# Tuning a helical minibinder against an ABM domain-containing protein

The starting design is an 84-residue minibinder that lays its first two helices against a largely helical face of its target, an ABM domain-containing protein.

Target sequence: MFLDHPIITATNSFTEPDRIERLTRVYGYAAALADQADNFVFIEKVAQIHDHKGTLIVFWHEAPSDAEKQYFVQAWASKVGDGSTNVEHEI

Starting design: HPTPFELLVAIAELIFRFLRFLIEMKRAGEDPEKIRRVRELTRYFIDEFRELLEEEIAHGALTERQARRLRRYLRIHRRILRAQ

A model of the two together, with the target as the first chain:
């Protein structure tokens, strides 16, 4: 499975500000998915989310629609407040 | 500025929301395949929480009391997941 184990990204030696930013981003996408779970929206289609050097890579069990991709991106942006983050989607 | 401890607590609380959702899916009689997918996603976040926790411990960012509290959350997460 591609990029499915957090240990690969967790072994880097980061400064404290870098670690706080990573924690904030993990909080952000977990919170976005939790909000979708509360509304029984497509959460079961998302397999994993990895944060690789500021790019979120969303792995899906099956191809998402454009609406599903945009909804997830918008929900996540509402939690972290900045749209400068790249998001990529994989199956 | 939230601290690493505060962020880890927030992540741990979000994982409880995933676990609650999983319990409700089973109570509602949802499709077993959808339940399995959400269980695996919840386990992924529990494993990610563990990795983040150990990284902050290794960097000395948490007191012993804070680390113990967060490890207790991890044990509770895993116990609830296994019961589902």

Binder helix 1 runs along the target from Ile20 to Ile43. Helix 2 comes back alongside it, touching a target strand at Gln48 to His50 and ending by the target's Arg19 and Arg22. Nothing here is measured: the structures are computed, and each outcome comes from comparing predicted interfaces. Every swap is made in the binder, on the best design so far, called the current lead.

## Step 1

In a word, the prediction for p.Ala10Val + p.Val38Leu is worse, by a wide margin. In the starting design, binder Ala10 rests on the target's Tyr27 and binder Val38 on its Glu44. Both swaps add bulk, so crowding is possible, but the variant cannot be placed reliably enough to tell. The starting design remains the current lead.

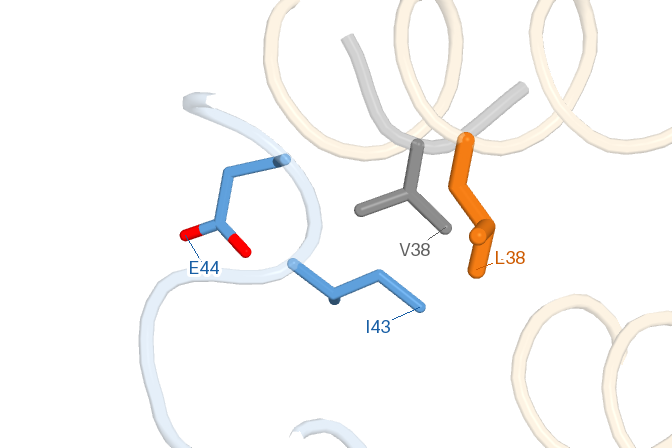
Close-up of p.Val38Leu by target Ile43 and Glu44, with the old side chain gray, the new one orange and target residues blue. Throughout, dashed lines are the polar contacts of just the one model drawn; some don't hold up in repeat predictions, and the text doesn't count them.

## Step 2

Relative to the current lead, p.Phe21Ala + p.Tyr44Phe is likely beneficial for binding. In helix 1, Phe21 lies against target Ala37, Phe40 and Ile43, whereas alanine only grazes the first two. In helix 2, Phe44 keeps the tyrosine's place on target Gln48, Ile49 and His50, minus its hydrogen bond to the Ile49 backbone. These lost contacts do not explain the gain. Both swaps carry forward.

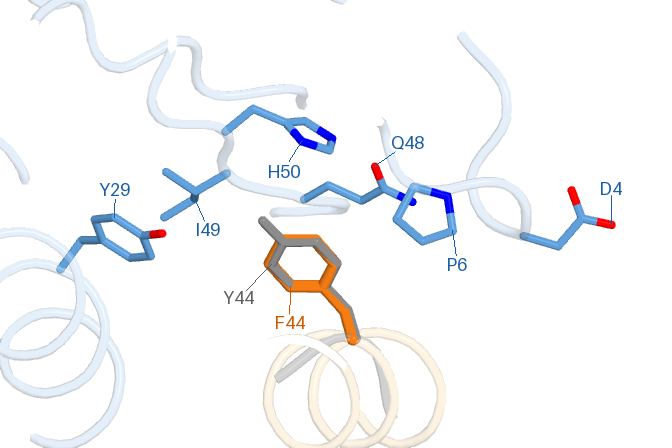
Close-up of p.Tyr44Phe with target Tyr29, Gln48, Ile49 and His50.

## Step 3

One would expect p.His1Gly + p.Leu14Ser to bind more tightly than the current lead. Binder position 1 has no lasting contact either way. Leu14 spans target Tyr27, Ala30 and Ala31, while serine reaches only Ala30, and binder Met25 loses touch with target Phe40. A smaller side chain may let helix 1 settle better, though neither swap is tested alone. Both are kept.

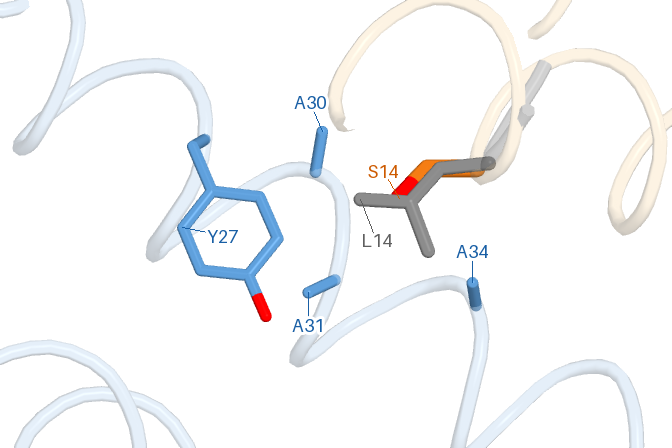
Close-up of p.Leu14Ser with target Tyr27, Ala30, Ala31 and Ala34.

## Step 4

The call for p.Ile11Leu + p.Glu55Gln is that predicted binding is sharply down. Binder Ile11 touches target Val26 and Tyr27, but leucine, branching farther out, keeps only Val26. Neutral Gln55 trades a salt bridge with target Arg22 for contact with Arg19. Binder Glu48 also loses its hydrogen bond to target Tyr29. Any of these losses could contribute, and the pair is dropped.

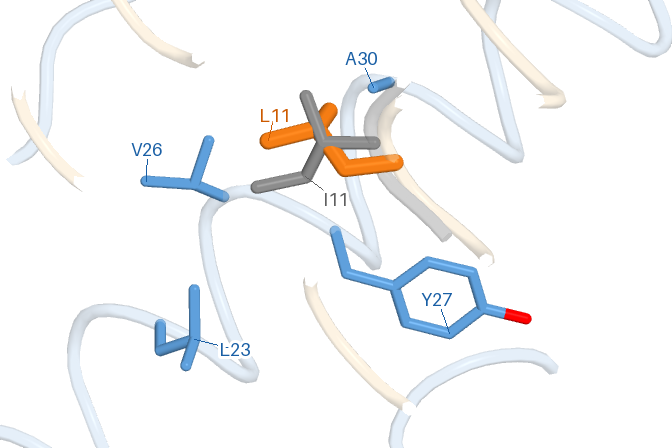
Close-up of p.Ile11Leu with target Leu23, Val26, Tyr27 and Ala30.

## Step 5

The short verdict on p.Leu41Ile + p.Glu56Leu is a much worse prediction. Binder Ile41 keeps target Ile43 but misses Val46. Leu56 still lies on target Arg19 and Leu23, yet cannot form the glutamate's salt bridge to Arg19, a plausible cost. Binder Glu48 again parts from target Tyr29. The current lead stands.

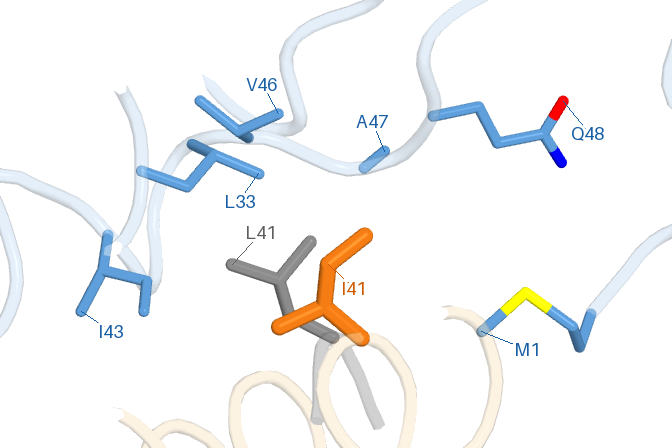
Close-up of p.Leu41Ile with target Leu33, Ile43 and Val46.

## Step 6

Compared with the current lead, p.Glu30Leu + p.Lys34Arg is predicted to help binding. In the binder's loop, Glu30 has no stable partner, whereas leucine meets target Phe40, as Met25 now does again. At position 34, lysine merely touches target Glu44, while arginine adds a salt bridge. Binder Val38 picks up target Ile43 as Phe18 and Leu41 leave it, and Leu41 gains target Leu33. Covering the aromatic ring and pairing the charge may both help. Both swaps join the current lead.

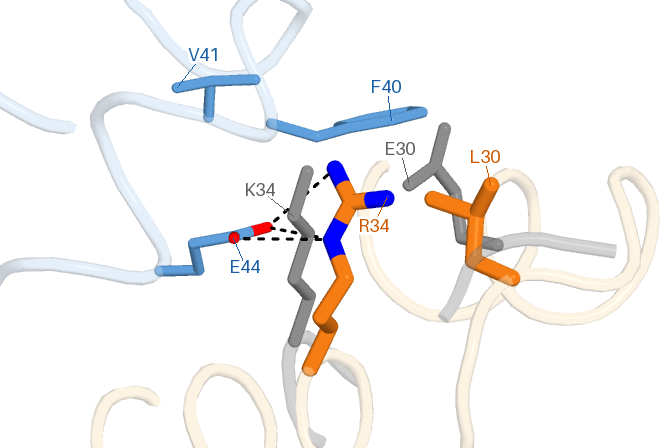
Close-up of p.Glu30Leu + p.Lys34Arg with target Phe40, Val41 and Glu44.

## Step 7

One would expect p.Arg34His + p.Leu41Asn to bind about as tightly as the current lead. His34 loses the salt bridge to target Glu44, but binder Arg37 takes it up. Asn41 exchanges nonpolar contact with target Leu33 and Val46 for a hydrogen bond to the Val46 backbone and contact with Ala47. Binder Phe44 slips off target Ile49 and His50. Gains and losses may cancel, and neither swap is kept.

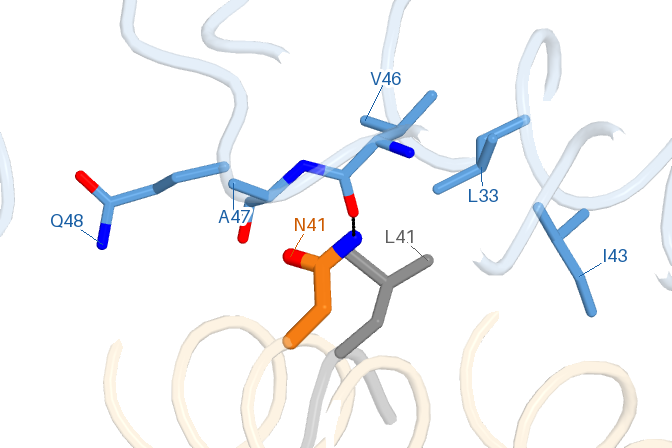
Close-up of p.Leu41Asn with target Leu33, Val46 and Ala47.

## Step 8

For p.Ala21Ser + p.Met25Asp, the call is a steep fall in predicted binding. Binder Ala21 and Met25 lie on target Ala37 and Phe40 respectively, and their polar replacements hardly reach them. This patch probably prefers nonpolar partners. Although binder Arg17 gains a salt bridge to target Asp38, the current lead is unchanged.

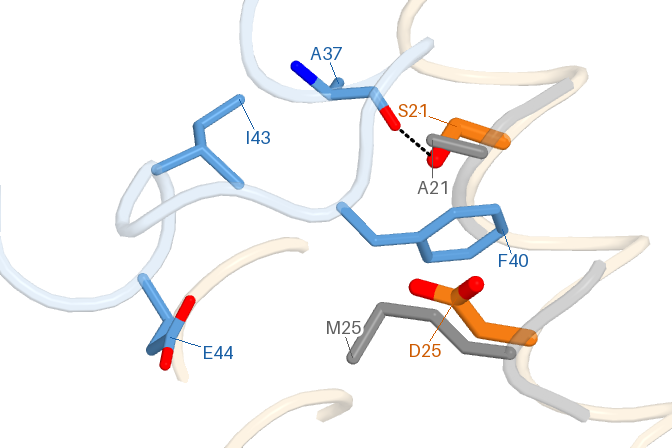
Close-up of p.Ala21Ser + p.Met25Asp with target Ala37 and Phe40.

## Step 9

Summed up in a word, p.Pro4Phe + p.Glu55Tyr is predicted to be neutral. Binder Phe4 adds target Glu16 and Arg19 to the proline's contacts with Ile20 and Leu23. Tyr55 gives up the salt bridge to target Arg22 and lies on its Phe14 and Arg19. The added aromatic surface may offset the lost charge pair. The swaps are set aside.

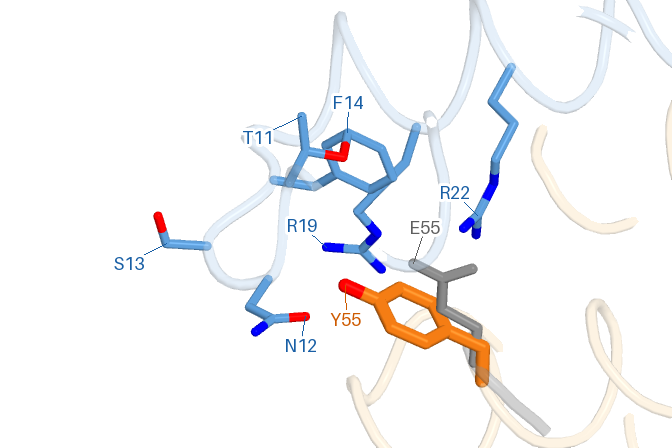
Close-up of p.Glu55Tyr with target Phe14, Arg19 and Arg22.

## Step 10

Against the current lead, p.Ile11Phe + p.Glu24Asp is likely detrimental to binding. Binder Phe11 keeps target Val26 and reaches Ala30 but, like leucine earlier, loses Tyr27. Binder Glu48 also separates from target Tyr29. Position 24 only brushes target Phe40 with either acid, so a poorer fit at 11 seems the likelier cause. Neither swap stays.

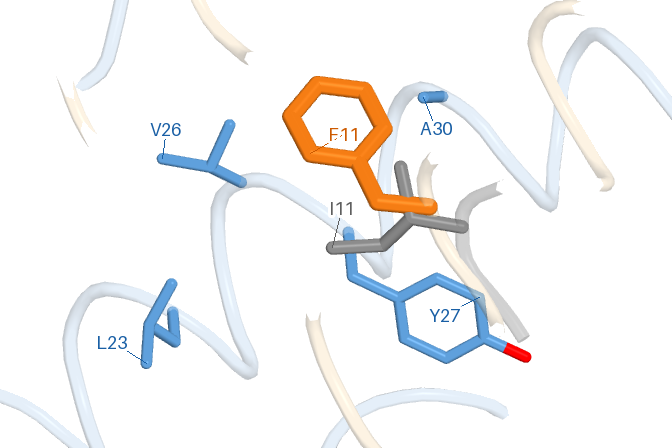
Close-up of p.Ile11Phe with target Val26, Tyr27 and Ala30.

## Step 11

One would expect p.Ala21Lys + p.Phe44Trp to bind far more weakly than the current lead. Long, charged Lys21 only skims target Ala37, Phe40 and Val41, in place of the alanine's contact with Ala37. Trp44 keeps target Ile49 and reaches Tyr29 but leaves Gln48 and His50, suggesting that the larger ring fits the strand poorly. Both are discarded.

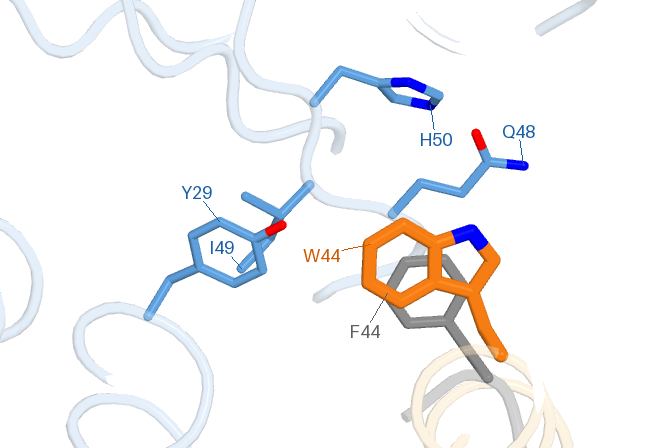
Close-up of p.Phe44Trp with target Tyr29, Gln48, Ile49 and His50.

## Step 12

The call on p.Ser14His + p.Leu52Tyr is that predicted binding is far down. Binder His14 spreads from target Ala30 onto Tyr27, Ala31 and Ala34. Tyr52 keeps target Leu23 and Val26 but exchanges Arg22 for Ile7. Binder Leu41 meanwhile loses target Leu33 and Val46, so the added bulk may disturb how the helices sit. The current lead holds.

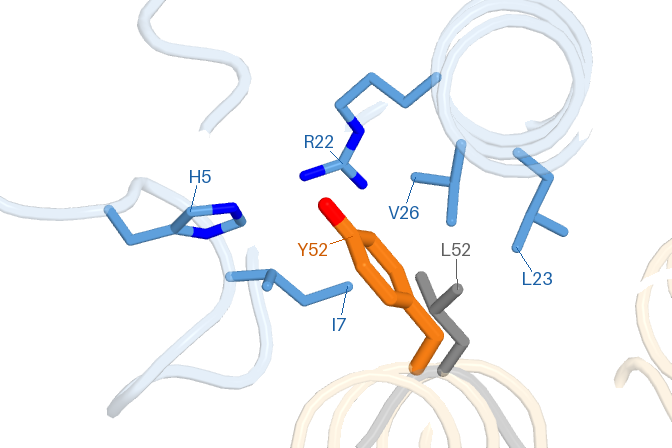
Close-up of p.Leu52Tyr with target Ile7, Arg22, Leu23 and Val26.

## Step 13

Put briefly, p.Glu48Arg + p.Leu52Trp is predicted to be much worse. Binder Glu48 hydrogen-bonds to target Tyr29, whereas arginine finds no consistent partner. Trp52, like tyrosine before it, keeps target Leu23 and Val26 but loses Arg22, hinting that this site suits leucine better than a ring. The pair is dropped.

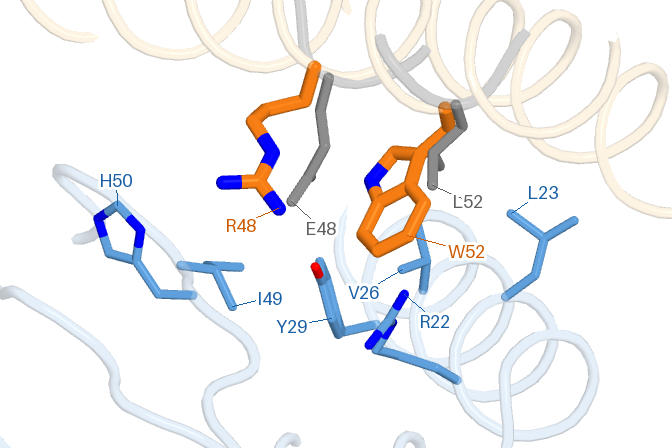
Close-up of p.Glu48Arg + p.Leu52Trp with target Arg22, Leu23, Val26 and Tyr29.

## Step 14

Relative to the current lead, p.Asp31Pro + p.Phe44Trp is likely very harmful to binding. Binder position 31 stays clear of the target, though proline could alter its loop. Trp44 leaves target Gln48, Ile49 and His50 altogether and touches His5. A second large drop with tryptophan here strengthens the suspicion that it is too big. Neither swap is kept.

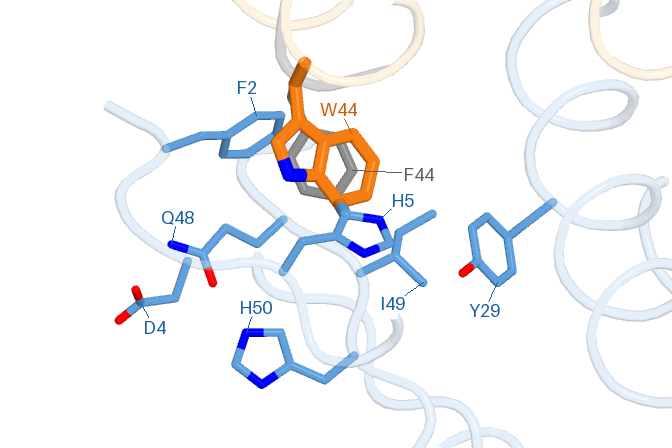
Close-up of p.Phe44Trp with target His5, Gln48, Ile49 and His50.

## Step 15

One would expect p.Glu48Ile + p.Arg78Glu to bind roughly as well as the current lead. Binder Ile48 cannot hydrogen-bond to target Tyr29 and instead nestles against Phe2, His5, Ile7 and Val26. Position 78, in helix 3, is off the interface either way. Nonpolar contact can apparently stand in for the hydrogen bond, but the current lead stays.

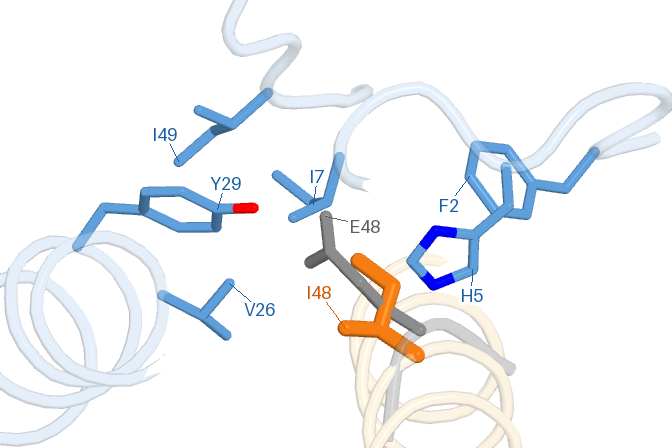
Close-up of p.Glu48Ile with target Phe2, His5, Ile7, Val26 and Tyr29.

## Step 16

The call for p.Pro4Arg + p.Glu24Gln is a large drop in predicted binding. Binder Arg4 keeps target Ile20 and Leu23 and gains a salt bridge and backbone hydrogen bond with Glu16. It also puts positive charge beside target Arg19, which loses its close packing with binder Glu56. Position 24 still only grazes target Phe40. Since bulky phenylalanine is tolerated at 4 in step 9, repulsion is a likelier cause than size. The swaps are discarded.

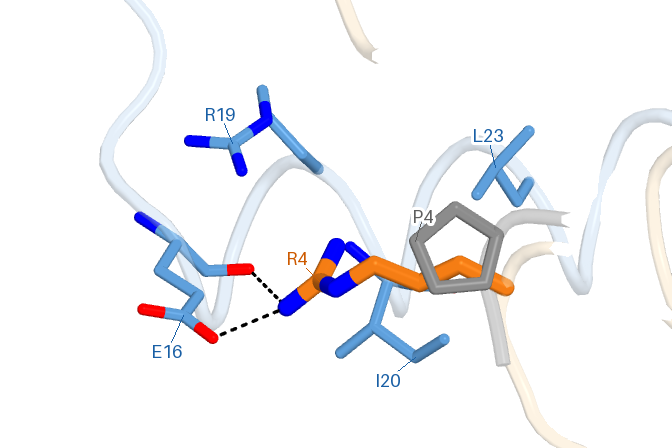
Close-up of p.Pro4Arg with target Glu16, Arg19, Ile20 and Leu23.

## Step 17

In short, the prediction for p.Glu51Asp + p.Glu56Gln is far worse. Binder Glu51 has no firm contact in the current lead, and aspartate just brushes target Pro6 and Ile8. Gln56 keeps target Leu23 but loses Arg19, salt bridge included. Together with step 5, this suggests that the negative charge at 56 matters. The current lead stands.

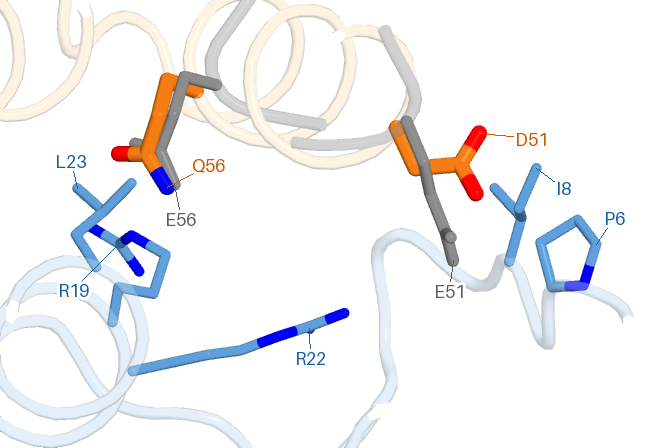
Close-up of p.Glu51Asp + p.Glu56Gln with target Pro6, Ile8, Arg19 and Leu23.

## Step 18

Compared with the current lead, p.Met25Gln + p.Phe45Tyr is likely to weaken binding greatly. Binder Gln25 still meets target Phe40, but with a more polar side chain. Tyr45 keeps target Tyr29 and Leu33 and loses Ala30. Both swaps bring polar groups to largely nonpolar surfaces, which may explain the drop. Neither carries forward.

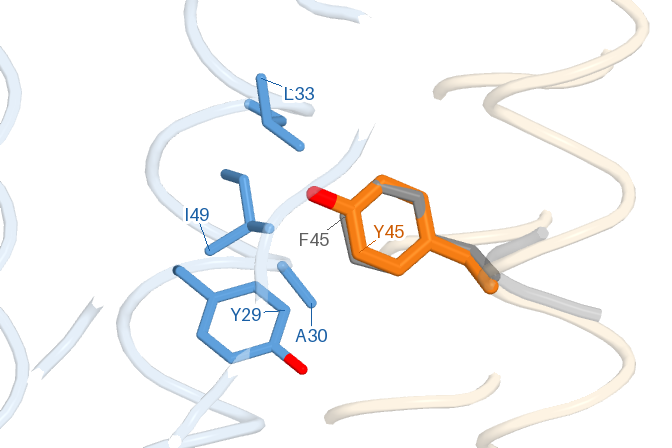
Close-up of p.Phe45Tyr with target Tyr29, Ala30 and Leu33.

## The resulting design

The best design is the lead from step 6, carrying p.His1Gly + p.Leu14Ser + p.Phe21Ala + p.Glu30Leu + p.Lys34Arg + p.Tyr44Phe. It is predicted to bind far better than the start, with a confidently modelled interface.

Final design: GPTPFELLVAIAESIFRFLRALIEMKRAGLDPERIRRVRELTRFFIDEFRELLEEEIAHGALTERQARRLRRYLRIHRRILRAQ

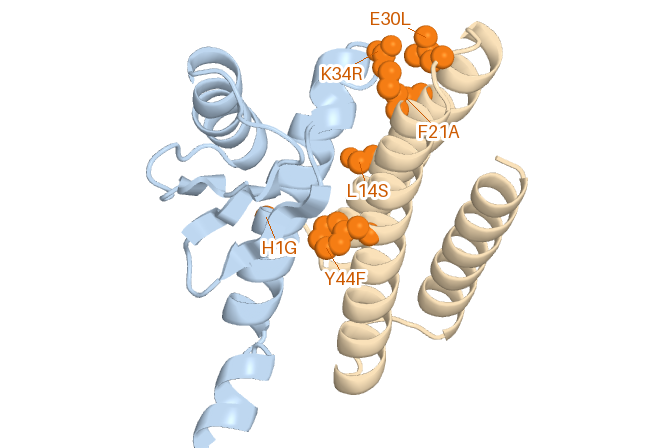
The whole final complex, with the target pale blue, the binder pale orange and side chains that differ from the start as orange spheres.

## What this target wants

Because swaps come in pairs, these preferences are inferences. The predictions favor a fitted nonpolar core along the target's Leu23 to Leu33 stretch, built from binder Ile11, Phe18, Phe45 and Leu52, with Phe44 on the adjoining strand. They favor small residues at binder positions 14 and 21, serine and alanine respectively, and nonpolar Met25 and Leu30 over target Phe40.

At the edges they favor complementary charge, especially binder Glu56 by target Arg19, and perhaps binder Arg34 by target Glu44. Binder positions 41, 48 and 55 look more flexible, with asparagine, isoleucine and tyrosine respectively appearing in neutral variants.

The predictions argue against tryptophan at binder position 44, rings at 52, leucine or phenylalanine at 11, polar groups at 21, 25 and 45, and positive charge near target Arg19. Extra contact alone does not ensure a better prediction.